The target is a beta-lactamase from Caulobacteraceae.

Target sequence: MADAYPGRRDYTVRELLVAAVGVSDNTAADVLMKKIGGPGAVTAWLVGKKVEEIRVDRYERQLQPDSVGMASFRPAWKGTQAYMTAFASVPPETRRKAVAAYLSDPQDTATPRGVLTFLDKLDDGELLSPASKKLLLEMMTETTTGQDRLKAGFPAGSRLAHKTGTARTDLGMNPAVNDVGIVTLPGGRRYAVAVFLSGSTLGDAANEKVVADVARAVTRGIR

Starting minibinder sequence: MEWPREEMSERARKILKLLAKPLEEFVEEDEKRRAERGGDFKLVIWVKLRPDGRWWVRLMLNGEEREYEIDNGTVRERRPEEEAE

This is the structural model for those sequences.
């Protein structure tokens, strides 16, 4: 089947994966998303690849303020210090309500079924060229983040290609602590595992140990 | 599953212990089925702490879904008809 995308289709898929995995720079994620046509284009691309039940609805510059009840993004908020000052100006009660609404909001969500389909197609080579898939998985394997999450629960000698997601703890609650990956066990068998911890009040170290213990339980079940 | 007690709060330790067993059983059952029929293991786990302190754990493995509720030291499998709010 001829590809409907002119030119740089592998480039476009890589940009989607970078955005979906969450780069440390929200501005870079928004630039990449704009380059491919915005959040709706990301969602349409996923649907076109038969990856359903994953929605990308907002740029980070909209999603981050929405999640904590800030007004629409303003240029004066550029830079970490300016953003944190604006964040702190929102009353705690307003932030608490906003994050609760955000957690029940269907925008920018994924179901377990959607995530499983995405991981399955990524591993099977259905989403990216072989070269782009290899590059992405190498980047995900070489990351040093999340050492205390999924990686801590799999046997020594496992290779884990993964991406963590970590929201900001505010008012004693972290809306999201995630780890998503494809693990290759010492015997060579490959598994896709994703853990999403939502709305936790346990504390940062305990949040990571929950994810690690999920991986330990999976490991015991595999034998 | 035995972790240094000084490194974990009592609450986190309890929840991790309760969560681990249902996950182990689910994975073990699926691995037995895969050994008979073949296929790749693909698991997505959602863990949600509700505002009332209860944990919902939703497991999806190769299209099959199970949901557990952890409340005050008790683990109960939720039936699909119990998903209403």
């Amino acid at each position: 089947m001829a590809d409907a995308y002119p030119g740089r289709r592998d480039y476009t898929v890589r940009e989607l994966l970078v955005a979906a995995v969450g780069v440390s720079d929200n501005t870079a994620a928004d630039v990449l998303m704009k380059k491919i046509g915005g959040p709706g284009a990301v969602t349409a691309w996923l649907v076109g690849k038969k990856v359903e039940e994953i929605r990308v609805d907002r740029y980070e510059r909209q999603l981050q303020p929405d999640s904590v009840g800030m007004a629409s993004f303003r240029p004066a908020w550029k830079g970490t210090q300016a953003y944190m000052t604006a964040f702190a100006s929102v009353p705690p009660e307003t932030r608490r309500k906003a994050v609760a609404a955000y957690l029940s909001d269907p925008q920018d969500t994924a179901t377990p079924r959607g995530v499983l389909t995405f991981l399955d197609k990524l591993d099977d080579g259905e989403l990216l060229s072989p070269a782009s898939k290899k590059l992405l998985l190498e980047m995900m394997t070489e990351t040093t983040t999340g050492q205390d999450r999924l990686k801590a629960g799999f046997p020594a000698g496992s290779r884990l290609a993964h991406k963590t997601g970590t929201a900001r703890t505010d008012l004693g609650m972290n809306p999201a602590v995630n780890d998503v990956g494809i693990v290759t066990l010492p015997g060579g068998r490959r598994y896709a595992v994703a853990v999403f911890l939502s709305g936790s009040t346990l504390g940062d170290a305990a949040n990571e140990k929950v994810v690690a213990d999920v991986a330990r339980a999976v490991t015991r079940g595999i034998r | 599953m035995e972790w240094p007690r000084e490194e974990m709060s009592e609450r986190a330790r309890k929840i991790l212990k309760l969560l681990a067993k249902p996950l182990e059983e689910f994975v073990e059952e699926d691995e037995k089925r895969r050994a008979e029929r073949g296929g790749d293991f693909k698991l997505v786990i959602w863990v949600k702490l509700r505002p009332d302190g209860r944990w919902w754990v939703r497991l999806m493995l190769n299209g099959e879904e199970r949901e557990y509720e952890i409340d005050n030291g008790t683990v109960r499998e939720r039936r699909p008809e119990e998903e209403a709010e």

All structures and binding effects described here are computed, not measured.

## Mutant 1: positions 23 and 49

For binding to the target, p.Leu23Ile/p.Leu49Ile is predicted to be highly beneficial. On the binder's helix, Ile23 keeps target Val214 and Ala217 and adds Val218. On its first strand, Ile49 retains a backbone hydrogen bond to target Ser198 and trades Thr201 for Leu197 and Leu202. Better hydrophobic packing at either site could explain the gain. This mutant becomes the incumbent, the design to build on and beat.

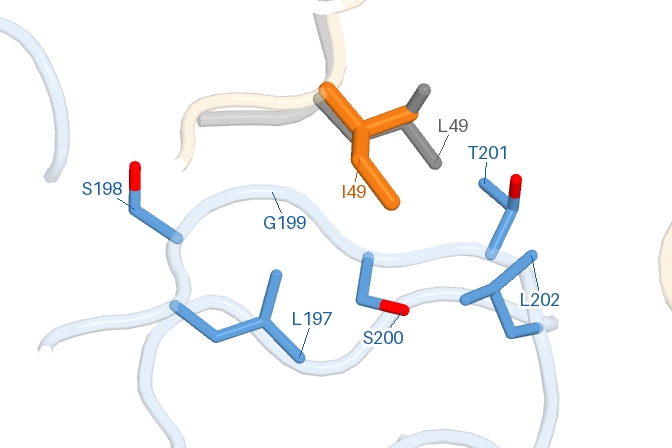
Around p.Leu49Ile, the old side chain is gray, the new one orange, and target Leu197 to Leu202 blue. Only one of the repeated predictions is pictured each time, with dashes for its possible hydrogen bonds; the text follows the consensus of the predictions, so the two can differ.

## Mutant 2: positions 1 and 27

The p.Met1Ile/p.Val27Asn variant is modelled to engage the target less strongly than the incumbent does. The binder's first residue loses target Arg96. On the helix, Val27 rests against target Val218, Gly221 and Ile222; polar Asn27 leaves Val218 and hydrogen-bonds to the target backbone as the binder shifts. Those bonds may not repay the lost packing.

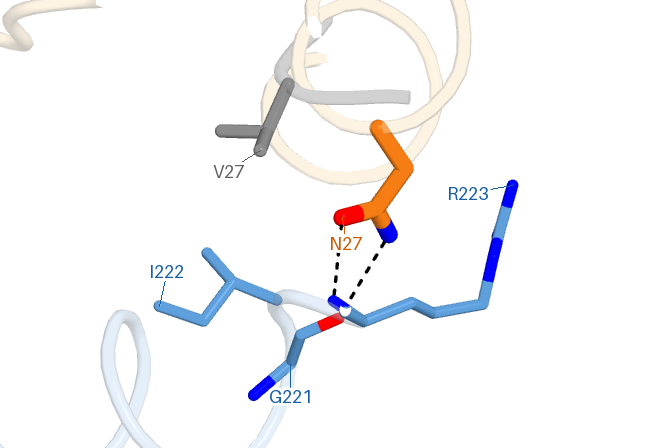
The p.Val27Asn site with target Gly221, Ile222 and Arg223, the old binder overlaid on the new pose.

## Mutant 3: positions 24 and 27

Here's the takeaway for p.Glu24Gln/p.Val27His: predicted binding deteriorates sharply. Neutral Gln24 on the binder's helix loses the salt bridge to target Arg220. His27 hydrogen-bonds to target Arg189 and Tyr191 but abandons Val218, and the binder moves, perhaps because the ring fits poorly in valine's place.

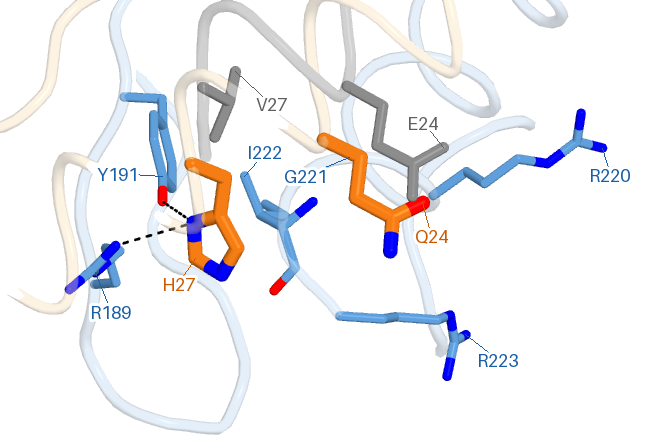
Overlaid poses for p.Glu24Gln/p.Val27His, with target Arg189, Tyr191 and Arg220 to Arg223.

## Mutant 4: positions 24 and 42

What p.Glu24Ser/p.Lys42Phe produces is essentially unaltered predicted binding. Salt bridges to target Arg220 and Asp120 disappear, while Phe42 on the binder's strand adds contacts with target Leu119 and Asp123. The ring may compensate, or the bridges may contribute little.

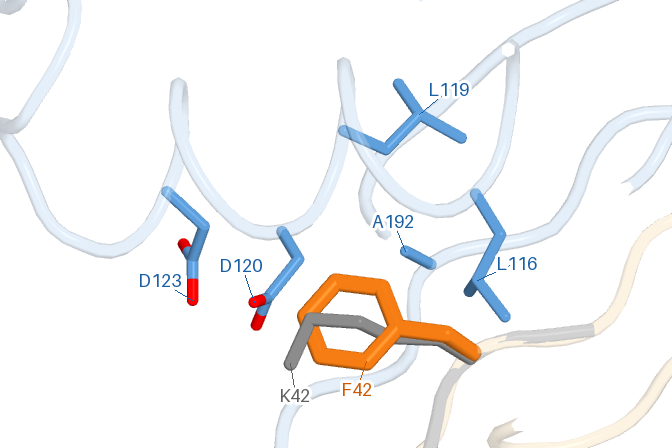
The p.Lys42Phe site with target Leu116, Leu119, Asp120, Asp123 and Ala192.

## Mutant 5: positions 12 and 16

Introducing p.Ala12Glu/p.Leu16Phe into the binder's helix decreases its predicted affinity. Glu12 still meets target Leu202, now placing a charge beside a hydrophobic side chain. Bulkier Phe16 keeps target Val210 but swaps Asp213 for Leu202, and binder Ile23 loses target Val218. Either charge or crowding could be responsible.

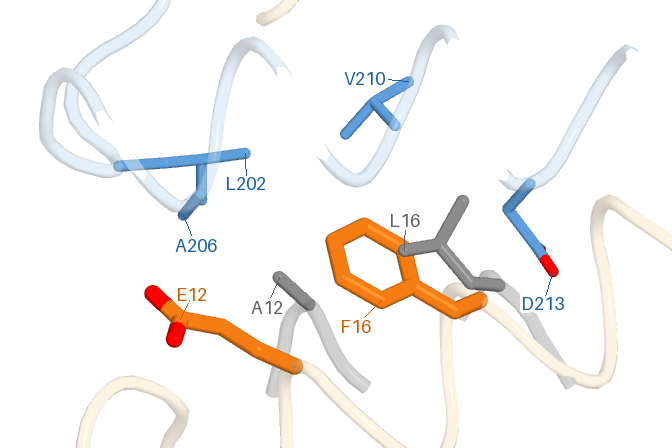
The p.Ala12Glu/p.Leu16Phe sites with target Leu202, Ala206, Val210 and Asp213.

## Mutant 6: positions 41 and 47

For predicted binding, p.Phe41Leu/p.Val47Ile is largely inconsequential. Both strand residues keep their backbone hydrogen bonds, with Leu41 still against target Tyr191 and Ile47 against target Leu197. These hydrophobic replacements seem to do much the same job, and the incumbent stays.

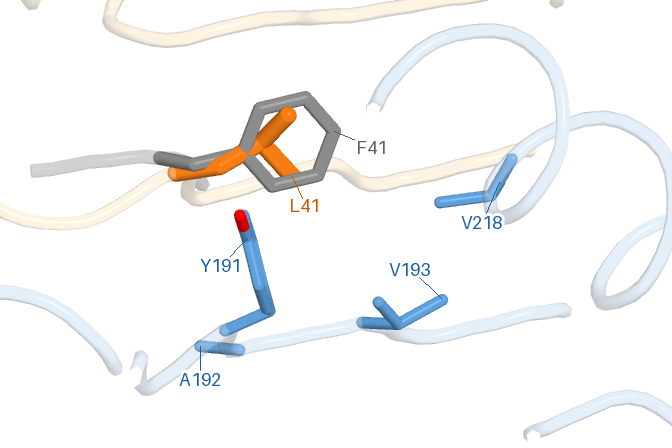
The p.Phe41Leu site with target Tyr191, Ala192, Val193 and Val218.

## Mutant 7: positions 27 and 49

The p.Val27Tyr/p.Ile49Tyr variant is expected to engage the target far less strongly than the incumbent does. Binder Tyr27 loses target Val218 and Gly221, Tyr49 loses target Leu197, and the binder settles differently. One or both rings may be too large for sites that accommodate compact, branched side chains.

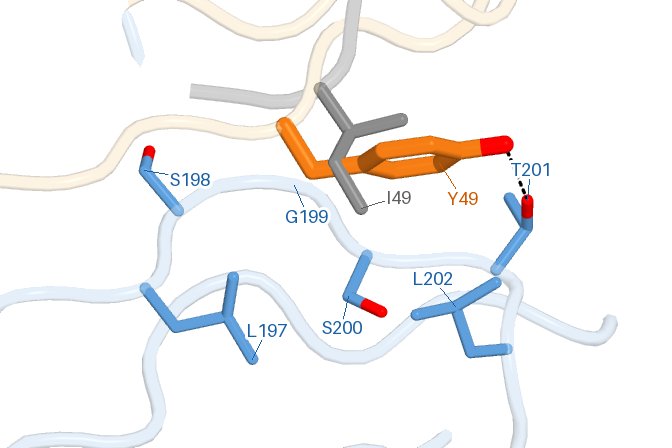
The p.Ile49Tyr site with target Leu197 to Leu202.

## Mutant 8: positions 35 and 36

The takeaway for p.Ala35Gly/p.Glu36Tyr is that computed binding improves. Neither original loop residue holds a lasting contact with the target. Tyr36 now lies against target Arg189 and Tyr191 and hydrogen-bonds to the Arg190 backbone, extending the interface. Gly35 stays unengaged, though its flexibility might help position the ring. Both substitutions join the incumbent.

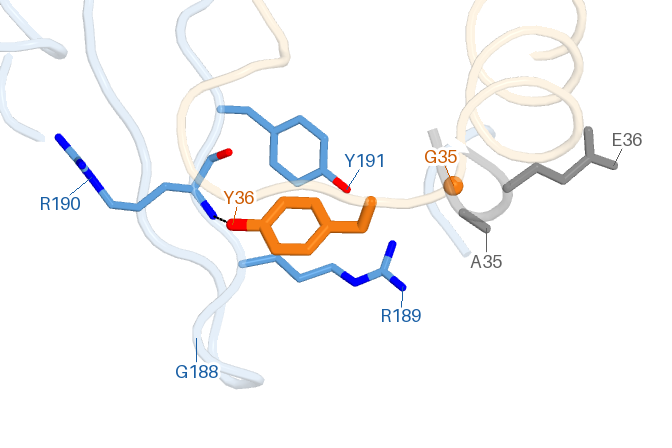
Overlaid poses for p.Ala35Gly/p.Glu36Tyr, with target Gly188 to Tyr191.

## Mutant 9: positions 27 and 36

What p.Val27Gly/p.Tyr36Phe produces is much weaker predicted binding. Both binder positions let go of the target, and the pose changes. Glycine offers no side chain and tends to destabilize helices, while phenylalanine lacks tyrosine's hydrogen-bonding hydroxyl, so both could contribute.

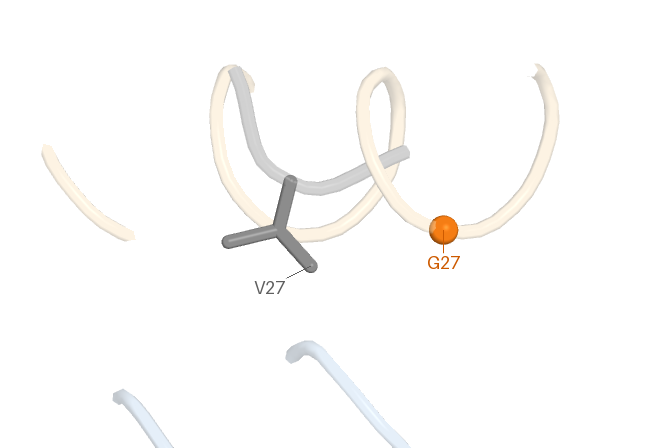
Overlaid poses for p.Val27Gly, with no target residue near enough to draw.

## Mutant 10: positions 16 and 47

Introducing p.Leu16Val/p.Val47Ala greatly decreases modelled affinity. On the helix, Val16 still reaches target Val210 and Asp213. On the strand, Ala47 keeps its backbone bonds but loses target Leu197, suggesting that strand pairing needs side-chain packing too, although the shorter Val16 may share the blame.

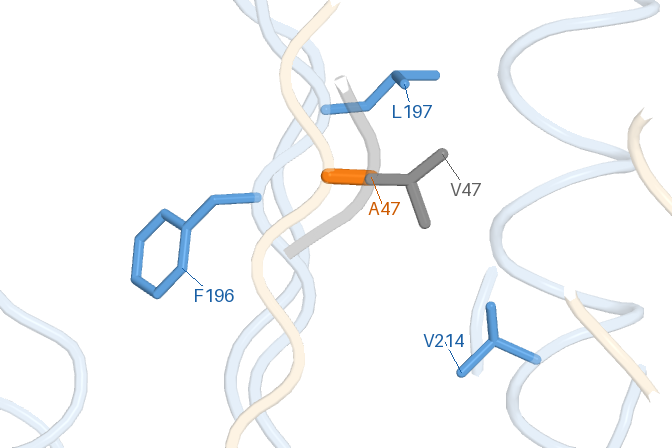
The p.Val47Ala site with target Phe196, Leu197 and Val214.

## Mutant 11: positions 36 and 47

For binding to the target, p.Tyr36Met/p.Val47Leu is predicted to be harmful. In the binder's loop, Met36 keeps none of tyrosine's contacts, whereas Leu47 preserves its backbone bonds and target Leu197. The missing tyrosine is the more visible explanation, though leucine also favors strands less than valine does.

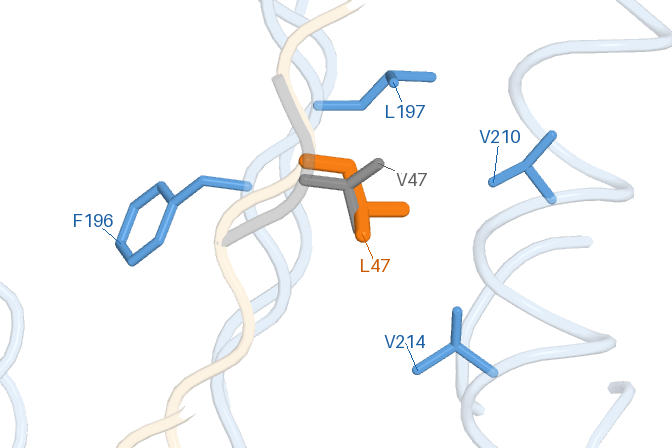
The p.Val47Leu site with target Phe196, Leu197, Val210 and Val214.

## Mutant 12: positions 24 and 28

The p.Glu24Arg/p.Glu28Asp variant is computed to engage the target much less strongly than the incumbent does. Binder Arg24 only grazes target Arg220, where glutamate packed, possibly reflecting charge repulsion. Shorter Asp28 loses target Gly221 and Arg223. Nearby, binder Ile23 and Val27 each shed a hydrophobic contact, suggesting a loosened helix.

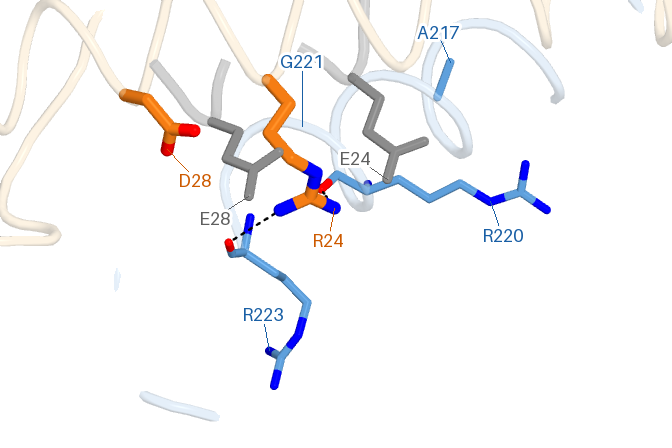
The p.Glu24Arg/p.Glu28Asp sites with target Ala217, Arg220, Gly221 and Arg223.

## Mutant 13: positions 36 and 41

Here's the takeaway for p.Tyr36Gly/p.Phe41Leu: predicted binding deteriorates severely. Binder Gly36 forfeits the contacts with target Arg189, Arg190 and Tyr191, while Leu41 keeps phenylalanine's partners. Since Leu41 is tolerated in mutant 6, albeit in a different background, losing tyrosine is the likelier cause.

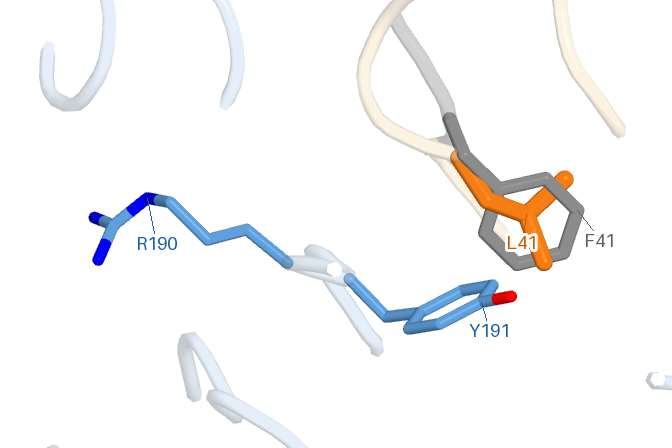
The p.Phe41Leu site with target Arg190 and Tyr191.

## Mutant 14: positions 28 and 31

What p.Glu28Tyr/p.Glu31Gln produces is roughly unchanged modelled binding, so the incumbent stays. On the helix, Tyr28 keeps target Gly221 and Arg223 and adds a backbone hydrogen bond, while Gln31 loses the salt bridge to target Arg189 and the hydrogen bond to Tyr191. Binder Tyr36 also disengages. The contacts don't explain why these losses cost so little.

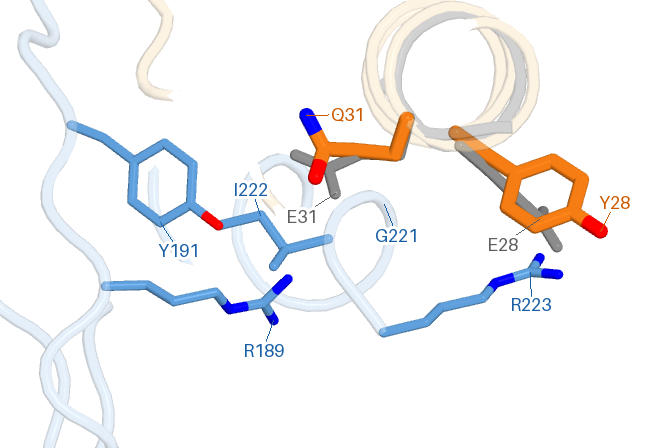
The p.Glu28Tyr/p.Glu31Gln sites with target Arg189, Tyr191 and Gly221 to Arg223.

## Mutant 15: positions 41 and 49

Introducing p.Phe41Ile/p.Ile49Arg into the binder's strand decreases its expected affinity. Ile41 preserves the existing contacts. Arg49 hydrogen-bonds to target Thr201 but gives up Leu197, Ser200 and Leu202, probably a poor exchange for hydrophobic packing.

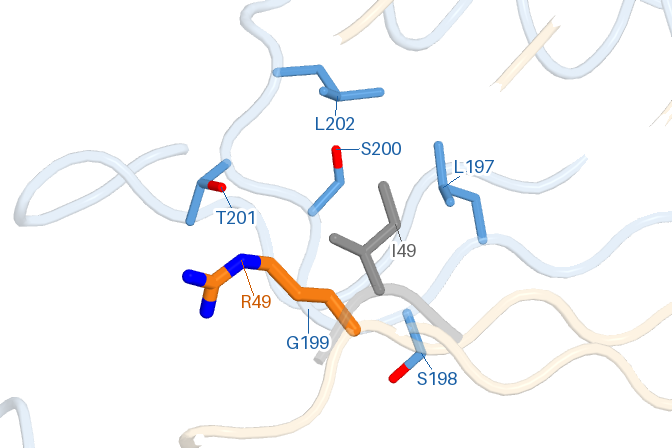
The p.Ile49Arg site with target Leu197 to Leu202.

## What this target wants

The best design is mutant 8, which carries p.Leu23Ile/p.Ala35Gly/p.Glu36Tyr/p.Leu49Ile and is predicted to bind far better than the starting minibinder.

Final sequence: MEWPREEMSERARKILKLLAKPIEEFVEEDEKRRGYRGGDFKLVIWVKIRPDGRWWVRLMLNGEEREYEIDNGTVRERRPEEEAE

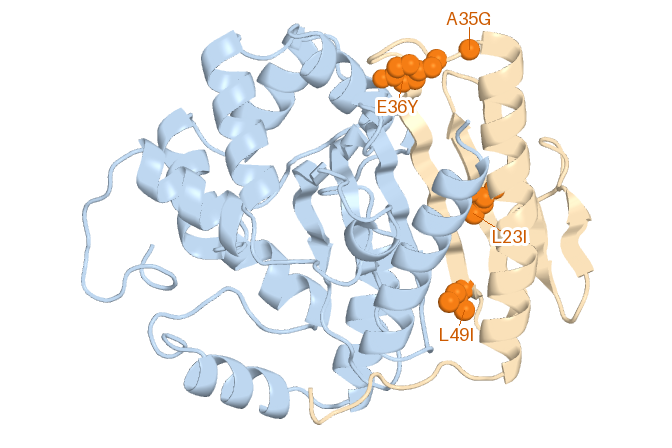
The final complex, with the target pale blue, the binder pale orange and the substituted side chains as orange spheres.

The predictions favor a binder whose strand, residues 41 to 49, pairs with the target backbone from Ala192 to Ser198, while its helix covers target Val210 to Ile222. Because substitutions come in pairs, individual preferences remain inferences.

On the binder's helix, the favored side chains are aliphatic: Leu16, Ile23 and Val27. On the strand, they are a hydrophobic residue at 41, valine or isoleucine at 47, and isoleucine at 49 against target Leu197 and Leu202. In the loop, Gly35 with Tyr36 extends the interface to target Arg189 and Tyr191. Salt bridges from binder positions 24, 31 and 42 appear more negotiable.

The predictions argue against glycine, polar residues or large rings at binder position 27, alanine at 47, tyrosine or arginine at 49, and replacing Tyr36. They also disfavor Glu12 with Phe16, and Arg24 with Asp28. Above all, they favor close hydrophobic packing, which new hydrogen bonds repeatedly fail to replace.